The target is the IPT/TIG domain-containing protein from unclassified Archangium.

Target sequence: MLIHLLSDYIKDPKVRKQFSDKPEATLEKYGLPREFVKLLQSGNKDVVVKRITDELNFHAQSSSQKETTQRVLFWGGADITVTSISPDEGKVNTPVDVTISGANFPTDAQVVLQRPGTSIEAKSVKFVSATKLQATVQVAQAGTYDVVVKDPSTGTFGTLVQGFTATANTKKSATQKSKA

Starting design, a 75-residue minibinder: SYYAVFRYKNYLYIWGVEKDENGKPAQVVLRIPLPKGIIKSGDYIVEFDGKRYRARLKYDPVRNMARPEVERLPN

Predicted starting complex, target first:
């Protein structure tokens, strides 16, 4: 079990050395597939957490029912990621309904469009899933904005740099030349 | 990055991968003691393999989720 390996790993220098010297053989001692070496070395949390979750569920079924609350706690160091916004452009002073894609979106996510000196919160945000939000955005200034998704309970955030472009209306600027 | 991965025998286990002196990946396993089995947000000083670490833990009791931020300390 991976849980037993990690528990021994912190406690026993011989296990640490054995894993350093012969990682595949060490995994086999703990009933783990040899292929798991690469996953552990990569630092990929999804695979490790899934394995631990499965082990804890199995352990709870097959061991004493007086467990010491060995629930899986998973809120790794994964940051909020913003990967895309669609549409990625709109007109100034016009509400635009957008879909924002990414990872680890909180259910109470805030969406903010930012540029130097300007920070505009979305008019509304709907949580669809940890990878998808729907929002209505409206900005007054033309330019390109960073798209920021914030977790208001923790202060963490993710940013899609220069992700949304607002353009002025098609009217020509009425700048008259002065003839002096 | 480091992750809180399970609670076992009144410890919260934190796992991460760092590079050793030779640039090879090495597992770092830390554990935070849990008095009465209770997880609390806070700063914890813990040891692994003779090295000291600060684990700043944010715990969400509603979701039963913990986020550690881990920093290696001078010995």
């Amino acid at each position: 079990m991976l849980i037993h390996l990690l528990s021994d790993y912190i406690k026993d220098p011989k296990v640490r050395k054995q894993f350093s010297d012969k990682p595949e053989a060490t995994l086999e001692k703990y009933g783990l597939p040899r292929e798991f070496v690469k996953l552990l070395q990569s630092g990929n949390k999804d695979v490790v957490v899934k394995r631990i979750t499965d082990e804890l569920n199995f352990h709870a079924q097959s061991s004493s029912q007086k467990e010491t609350t060995q629930r899986v706690l998973f809120w790794g160091g994964a940051d909020i990621t913003v990967t895309s916004i669609s549409p990625d452009e709109g007109k100034v002073n016009t509400p635009v309904d957008v879909t924002i894609s990414g990872a680890n979106f909180p259910t109470d996510a805030q969406v903010v469009l930012q540029r130097p000196g300007t920070s505009i919160e979305a008019k509304s945000v709907k949580f669809v899933s940890a990878t998808k939000l729907q929002a209505t955005v409206q900005v007054a200034q033309a330019g390109t904005y960073d798209v920021v998704v914030k977790d208001p309970s923790t202060g963490t955030f993710g940013t899609l740099v220069q992700g949304f472009t607002a353009t002025a209306n098609t009217k020509k600027s009425a700048t008259q030349k002065s003839k002096a | 990055s480091y992750y809180a991965v399970f609670r076992y025998k009144n410890y919260l286990y934190i796992w991460g991968v760092e590079k050793d002196e030779n640039g090879k990946p090495a597992q770092v396993v830390l554990r935070i003691p849990l008095p009465k089995g209770i997880i609390k947000s806070g700063d914890y000083i813990v040891e692994f393999d003779g090295k000291r670490y600060r684990a700043r833990l944010k715990y969400d009791p509603v979701r039963n989720m913990a986020r550690p931020e881990v920093e290696r300390l001078p010995n």

Every structure and every binding effect described here is computed; nothing has been measured.

Problem: The starting design is the current lead. Arg31 sits on the binder's third strand, and the mutation R31W swaps it for Trp. Would you keep the R31W variant or drop it?

Solution: Drop it; predicted binding suffers. In the lead, Arg31 lies against the target's Ile10. Trp is nonpolar enough to suit an isoleucine, so that one contact doesn't explain the loss. What certainly disappears is a positive charge and a strongly polar group, and that may be what costs the design. The model of the variant isn't reliable enough to show where Trp31 ends up. The starting design remains the lead.

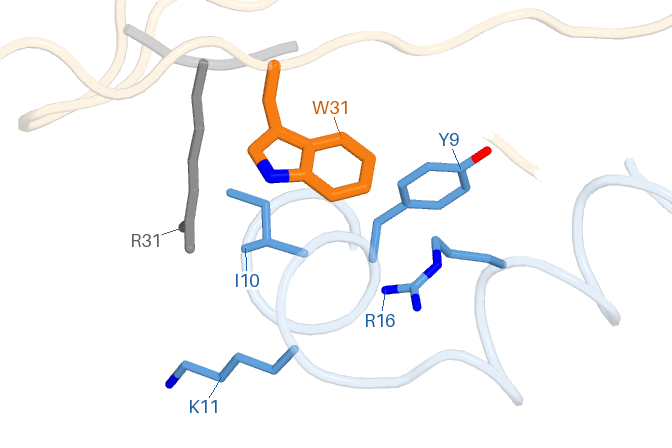
The R31W mutation near target residues Tyr9, Ile10, Lys11 and Arg16, with the old side chain in gray, the new one in orange and the target in blue. These views use one predicted model apiece and draw its polar contacts as dashes; the text counts only contacts that most of the models share.

Problem: Ala4 is on the binder's first strand. The mutation A4F replaces its tiny side chain with a large aromatic one. Does the A4F variant bind the target less well than the current lead?

Solution: Yes, less well, according to the prediction. Ala4 makes only light contact with the target's Leu73, Phe74 and Trp75. Those are nonpolar neighbours, so Phe's chemistry isn't an obvious mismatch. Its size may be: a side chain this much larger needs space that Ala never used. The variant's own contacts can't be read with confidence, so this stays an inference. The lead is unchanged.

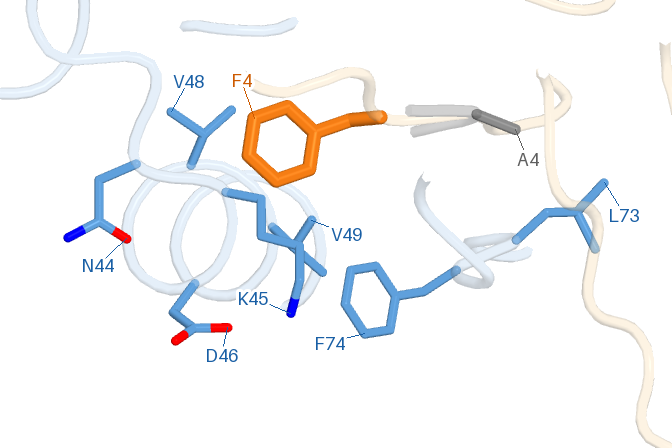
The A4F mutation, with target residues including Lys45, Val48, Leu73 and Phe74.

Problem: Leu30 is on the third strand, next door to Arg31. The mutation L30Q keeps a side chain of middling length but makes it polar. Tell me whether the L30Q variant gains or loses affinity for the target.

Solution: It loses affinity, and by a large margin in the prediction. That is striking, because Leu30 only grazes the target's Ile10 in the lead. Trading a nonpolar side chain for a polar one beside an isoleucine is unfavorable, but such a slight contact doesn't account for so big a drop. The predicted pose of Gln30 is too uncertain to fill the gap. The starting design still leads.

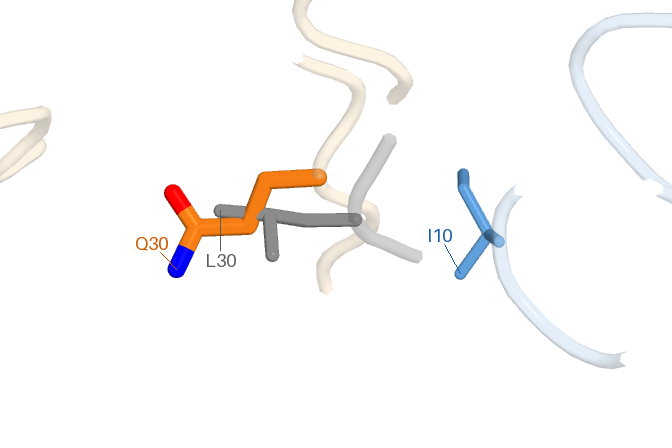
The L30Q mutation beside the target's Ile10.

Problem: Phe6 is on the first strand. The mutation F6L keeps the position nonpolar but removes the aromatic ring. Relative to the current lead, would F6L be expected to raise or lower binding to the target?

Solution: Lower it, most likely. Phe6 sits against three nonpolar target residues, Ile3, Leu6 and Ile52. Leu is just as water-shy but smaller, so it probably covers less of that surface. The prediction doesn't place Leu6 of the binder firmly enough to say which contacts survive. Phe6 stays in the lead.

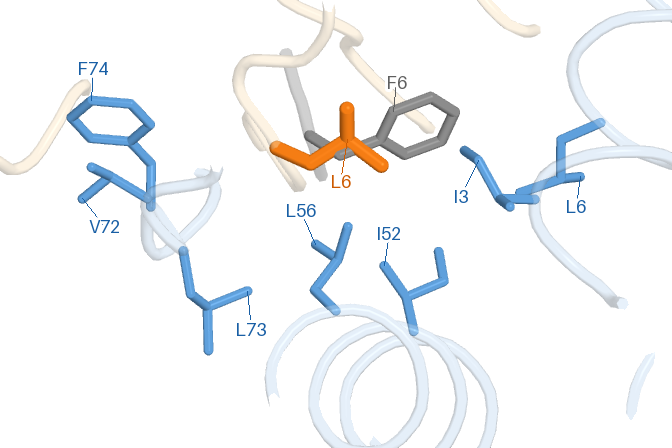
The F6L mutation, with target residues including Ile3, Leu6, Ile52 and Leu56.

Problem: Two mutations arrive together in Y3F/W15L. Tyr3, in a loop near the start of the binder, loses its hydroxyl; Trp15, on the second strand, becomes the much smaller Leu. Would you keep the Y3F/W15L variant or drop it?

Solution: Drop it; binding is predicted to suffer. In the lead, Tyr3 rests on the target's Lys45, Gly76 and Gly77, while Trp15 covers Gly43, Asn44, Lys45 and Val48. Trp15 gives up far more bulk than Tyr3 does, so it is the likelier source of the loss, but this double mutant can't separate the two. Neither new side chain has a dependable modelled position. Neither mutation is carried forward.

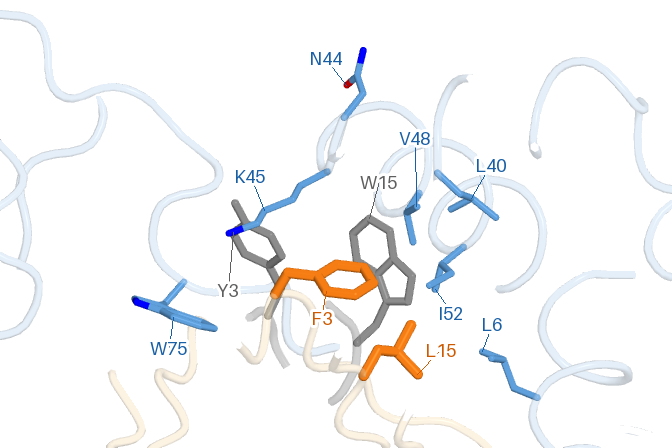
The Y3F/W15L mutations, with target residues including Asn44, Lys45, Val48 and Trp75.

Problem: Here Tyr3 becomes a positively charged Arg, and Phe6 again becomes Leu: Y3R/F6L. Does this variant bind the target less well than the current lead?

Solution: Yes, far less well in the prediction. F6L alone already looked harmful, though less severely, which suggests that Y3R adds to the damage. One plausible reason is charge: Tyr3 lies against the target's Lys45, and an Arg there would set positive beside positive. The model gives no trustworthy contacts for either replacement, so that remains a guess. The lead keeps Tyr3 and Phe6.

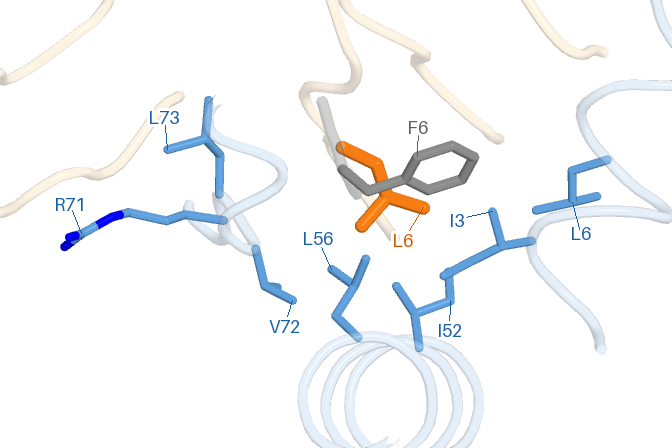
The F6L mutation from the Y3R/F6L design, with target residues including Ile3, Leu6, Ile52 and Leu56.

Problem: Asp60 is on the fifth strand. The mutation D60S removes its negative charge and leaves a small polar side chain. Tell me whether the D60S variant gains or loses affinity for the target.

Solution: Neither; predicted affinity is about the same. Asp60 touches the target's Trp75 in the lead, and Ser60 has no lasting contact with the target. The binder also settles slightly differently: its Tyr13 picks up Ile3, while the backbone hydrogen bond from Gln27 to Tyr9 goes. Gains and losses may roughly cancel. With no clear advantage, D60S isn't adopted.

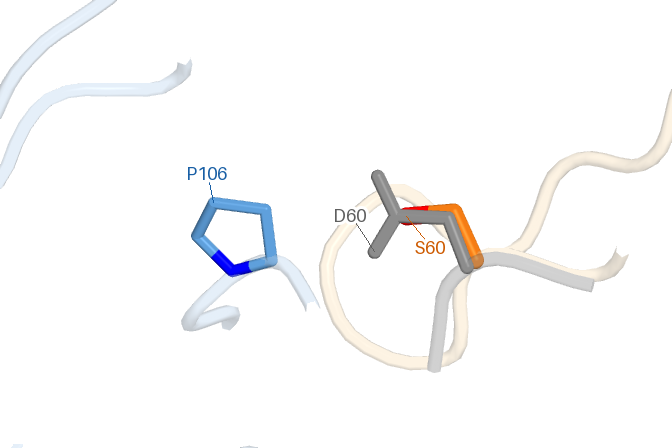
The D60S mutation, with the target's Pro106 nearby.

Problem: Val5 is on the first strand. The mutation V5R replaces a compact nonpolar side chain with a long, charged one. Relative to the current lead, would V5R be expected to raise or lower binding to the target?

Solution: Lower it, most likely, and by a lot. Val5 lies against the target's Ile52, a nonpolar partner for a nonpolar side chain. Arg brings a charge that an isoleucine can't satisfy, which is a reasonable explanation for the predicted drop. Where Arg5 would point is unclear from the model. Val5 stays.

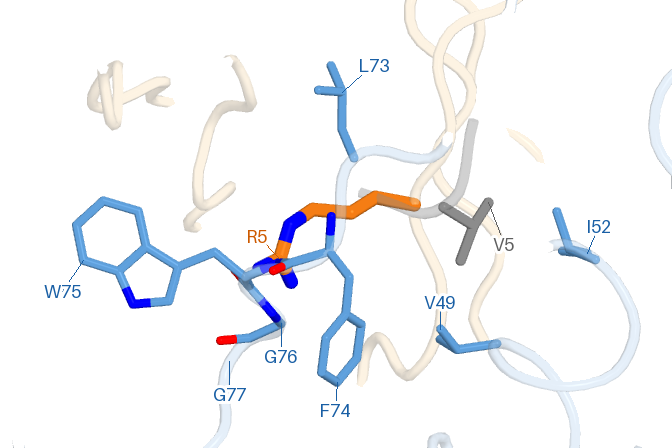
The V5R mutation, with target residues including Ile52, Leu73, Phe74 and Trp75.

Problem: Phe6 comes up once more, this time as F6H. His keeps an aromatic ring but makes it polar. Would you keep the F6H variant or drop it?

Solution: Drop it; predicted binding suffers badly. The surroundings are the same nonpolar trio on the target: Ile3, Leu6 and Ile52. The drop is larger than with F6L, which kept the nonpolar character but lost the ring. Together the two suggest that this spot needs a side chain that is both large and nonpolar, with polarity the costlier fault. The variant's contacts aren't resolved. The lead stands.

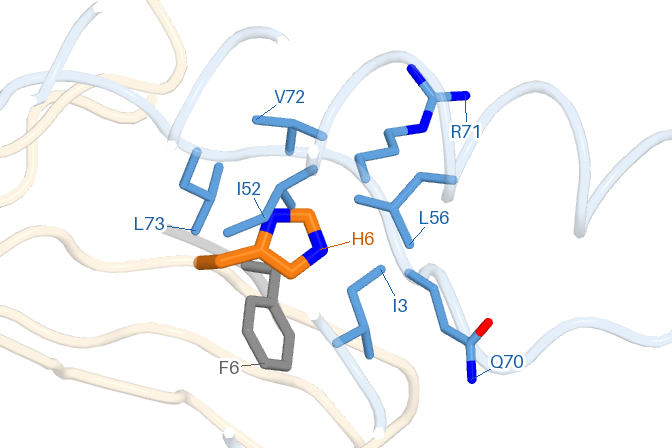
The F6H mutation, with target residues including Ile3, Ile52, Leu56 and Leu73.

Problem: Leu30 gets another polar replacement, this time His: L30H. Does the L30H variant bind the target less well than the current lead?

Solution: Yes, it is predicted to bind less well, though the loss is smaller than with L30Q. Two polar side chains have now failed to match Leu here, which hints that the position prefers to be nonpolar. The faint touch on the target's Ile10 still seems too small to explain the effect, and His30 isn't modelled confidently. Leu30 is retained.

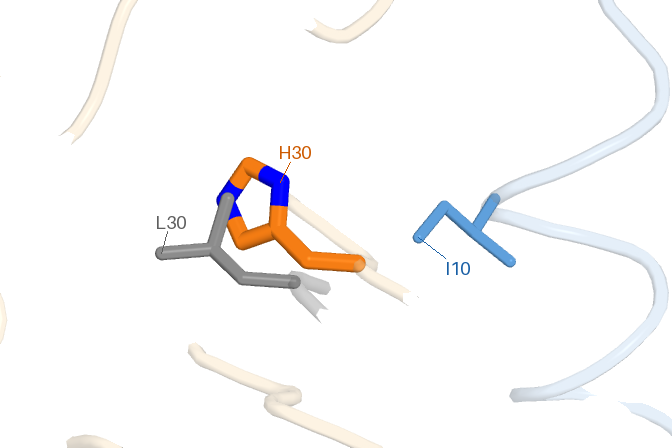
The L30H mutation beside the target's Ile10.

Problem: Two loop positions change in Y2E/I39V. Tyr2, near the start of the binder, becomes a negatively charged Glu, and Ile39 is trimmed to Val. Tell me whether this variant gains or loses affinity for the target.

Solution: It gains affinity in the prediction. Tyr2 only skimmed the target's Gly76 and Gly77; Glu2 lies against Lys45, where opposite charges should attract. Val39, by contrast, loses the contact Ile39 had with Leu73. The pose shifts too, bringing the binder's Arg7 onto Val72 and Tyr13 onto Ile3. Glu2 is the more natural source of the gain, but the pair was tested together. Both mutations carry forward in a new lead.

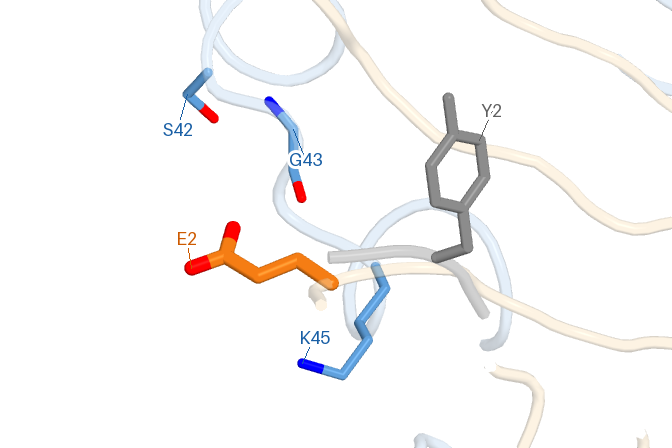
The Y2E mutation from the Y2E/I39V design, with the target's Ser42, Gly43 and Lys45.

Problem: On this new lead, W15M/D49T replaces Trp15 on the second strand with the flexible, nonpolar Met, and turns the charged loop residue Asp49 into Thr. Relative to the current lead, would W15M/D49T be expected to raise or lower binding to the target?

Solution: Lower it, most likely, and heavily. Trp15 now covers the target's Leu6, Leu40, Gly43, Asn44, Lys45 and Val48, while Asp49 forms a salt bridge with Arg16. Met offers less surface than Trp, and Thr has no charge to pair with Arg16. Either could plausibly hurt, and the test doesn't say how the cost divides. The new side chains lack a clear modelled placement. Trp15 and Asp49 stay.

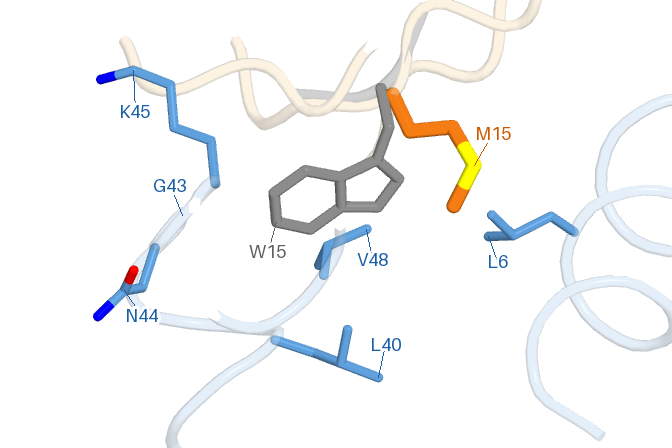
The W15M mutation from the W15M/D49T design, with target residues including Leu6, Leu40, Lys45 and Val48.

Problem: Ala66 is on the sixth strand. The mutation A66V makes it slightly larger and keeps it nonpolar. Would you keep the A66V variant or drop it?

Solution: Either way; predicted binding hardly shifts. Ala66 lightly touches the target's Phe74 and Trp75, and Val66 does the same while also reaching Leu73. Elsewhere the pose moves: Ala4 gains Val48 and Met65 gains Gly76, but Arg7 loses Val72. A small nonpolar residue replacing another seems to leave the balance intact. The lead goes on with Ala66.

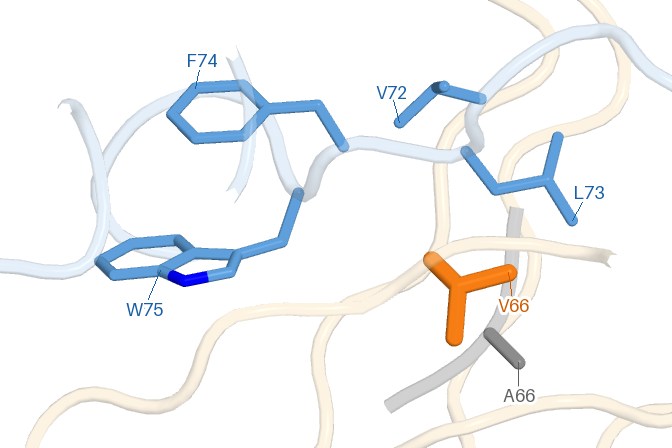
The A66V mutation, with the target's Val72, Leu73, Phe74 and Trp75.

Problem: R31L/F48H changes two strands. Arg31, on the third, becomes the nonpolar Leu; Phe48, on the fourth, becomes the more polar His. Does this variant bind the target less well than the current lead?

Solution: Yes, far less well in the prediction. Arg31 lies on the target's Ile10, and Phe48 covers Tyr9, Ile10 and Arg16. His is smaller and more polar than Phe, a poorer match for much of that patch. R31W also lost ground, so both nonpolar replacements for Arg31 have appeared in weaker designs. How the blame splits here is unknown, and the new contacts are uncertain. Both original residues remain.

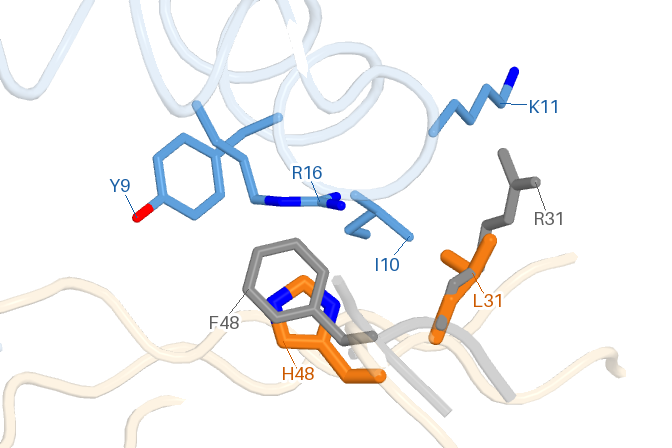
The R31L/F48H mutations near the target's Tyr9, Ile10, Lys11 and Arg16.

Problem: Y3F returns, now without a partner. Tyr3 loses its hydroxyl and nothing else changes. Tell me whether the Y3F variant gains or loses affinity for the target.

Solution: Neither; predicted affinity is about the same. In the current lead Tyr3 makes only loose contact with Lys45, Trp75 and Gly76, and Phe3 keeps just a light touch on Lys45. The hydroxyl evidently matters little in the model. This also strengthens the suspicion that W15L did most of the harm in the earlier double mutant, although the lead has changed since then. Tyr3 stays.

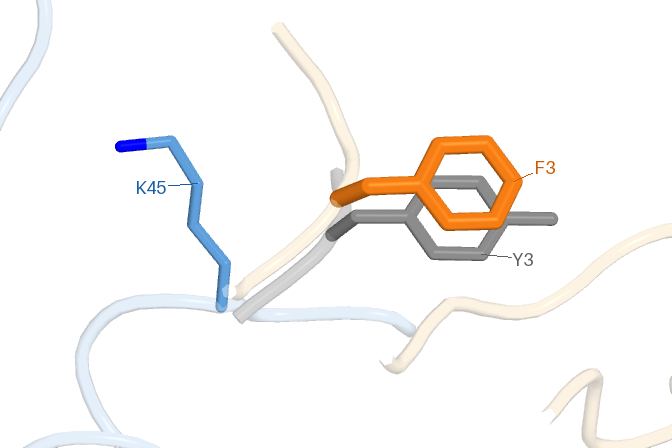
The Y3F mutation beside the target's Lys45.

Problem: Lys9 is in a loop after the first strand. The mutation K9W exchanges a charged, flexible side chain for a large aromatic one. Relative to the current lead, would K9W be expected to raise or lower binding to the target?

Solution: Raise it, most likely. The contacts don't say why: neither Lys9 nor Trp9 holds a lasting contact with the target in these models, and no other contact changes notably. The improvement is best taken as a prediction without a visible cause. Trp9 joins Glu2 and Val39 in the new lead.

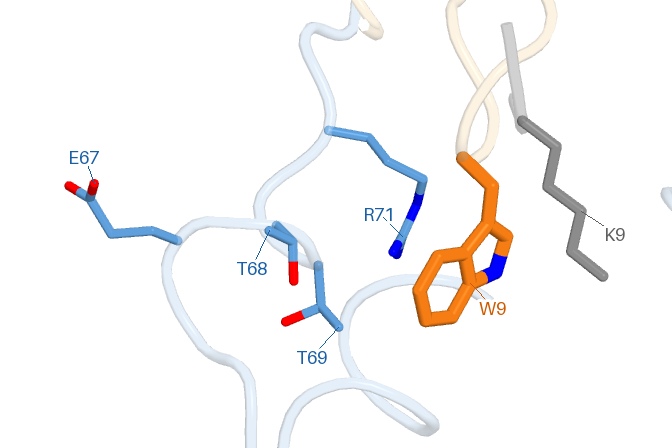
The K9W mutation, with the target's Glu67, Thr68, Thr69 and Arg71.

Problem: Gln27 is on the third strand. The mutation Q27F replaces a polar side chain with a large nonpolar one. Would you keep the Q27F variant or drop it?

Solution: Keep it; predicted binding improves by a large margin. Gln27 rests on the target's Tyr9, and its backbone hydrogen-bonds to that residue. Phe27 keeps both interactions and also covers Leu6, Phe19 and Leu40, while the binder's Phe6 gains Val48. A large nonpolar side chain suits these mostly nonpolar neighbours better than a polar one, which probably explains much of the gain. Q27F enters the lead.

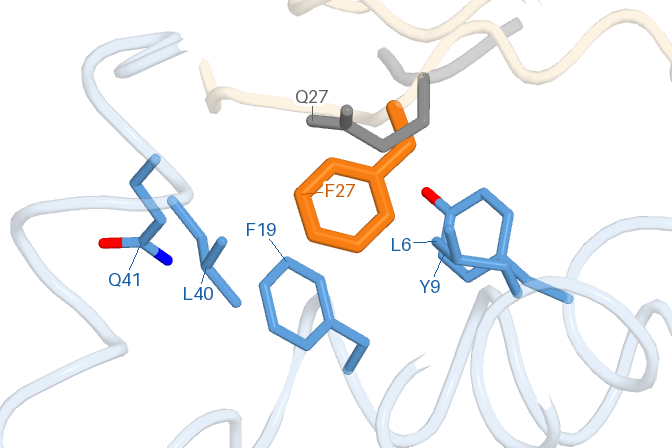
The Q27F mutation, with target residues including Leu6, Tyr9, Phe19 and Leu40.

Problem: E2Y restores the original Tyr at position 2 and leaves the lead's other mutations in place. Does the E2Y variant bind the target less well than the current lead?

Solution: Yes, far less well in the prediction. Glu2 sits against the target's Lys45; Tyr2 gives that up for faint contact with Trp75, Gly76 and Gly77. The pose shifts as well. Trp15 gains Leu2 and Ile52 but loses Gly43, Ala4 loses Lys45, and Phe6 loses Val48. Losing the negative charge beside Lys45 is a likely contributor. Glu2 stays in the lead.

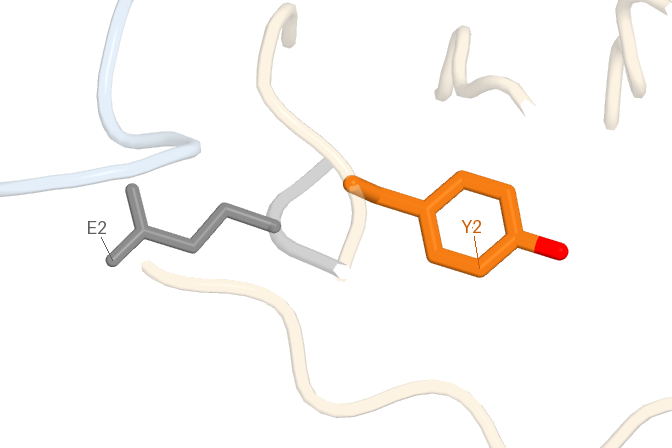
The E2Y mutation, at a spot where no target residue is close enough to be drawn.

The best design overall is therefore the one carrying Y2E/K9W/Q27F/I39V, predicted to bind far better than the starting design.

Final design: SEYAVFRYWNYLYIWGVEKDENGKPAFVVLRIPLPKGIVKSGDYIVEFDGKRYRARLKYDPVRNMARPEVERLPN

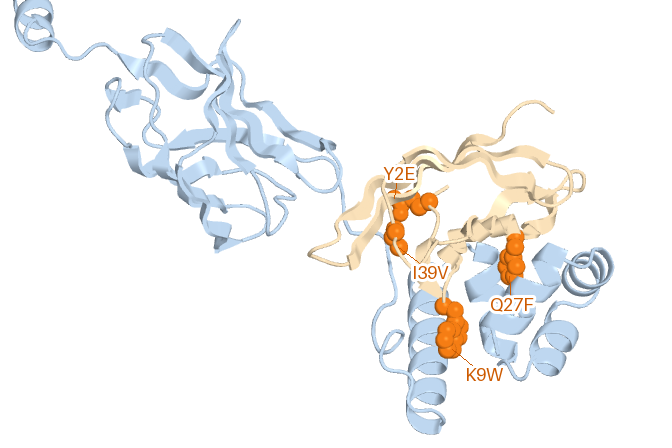
The final design in pale orange on the target in pale blue, with the side chains that differ from the start shown as orange spheres.

What does this target want from a binder? Above all, the predictions favor large nonpolar side chains against its nonpolar patches. Phe27 fits among Leu6, Tyr9, Phe19 and Leu40, and Phe6 among Ile3, Leu6, Val48 and Ile52. Leu was a weaker choice at position 6, and His weaker still. Trp15 spans Leu6, Leu40 and Val48; smaller replacements appeared only in losing double mutants, so its importance is likely rather than proven. The same caution applies to Phe48, over Tyr9, Ile10 and Arg16.

Charge pays where it has a partner. Glu2 beside the target's Lys45 is favored over Tyr, and Asp49 pairs with Arg16, though its loss was never tested alone. Arg31 is worth keeping: Trp was worse there, and Leu was part of a losing pair. Avoid a positive charge at position 5, and probably at position 3, where Tyr and Phe look equivalent.

Keep position 30 nonpolar and position 4 small. Positions 60 and 66 tolerate the modest changes tried. Trp9 is favored, for reasons the contacts leave open, and the separate effect of Val39 is unknown.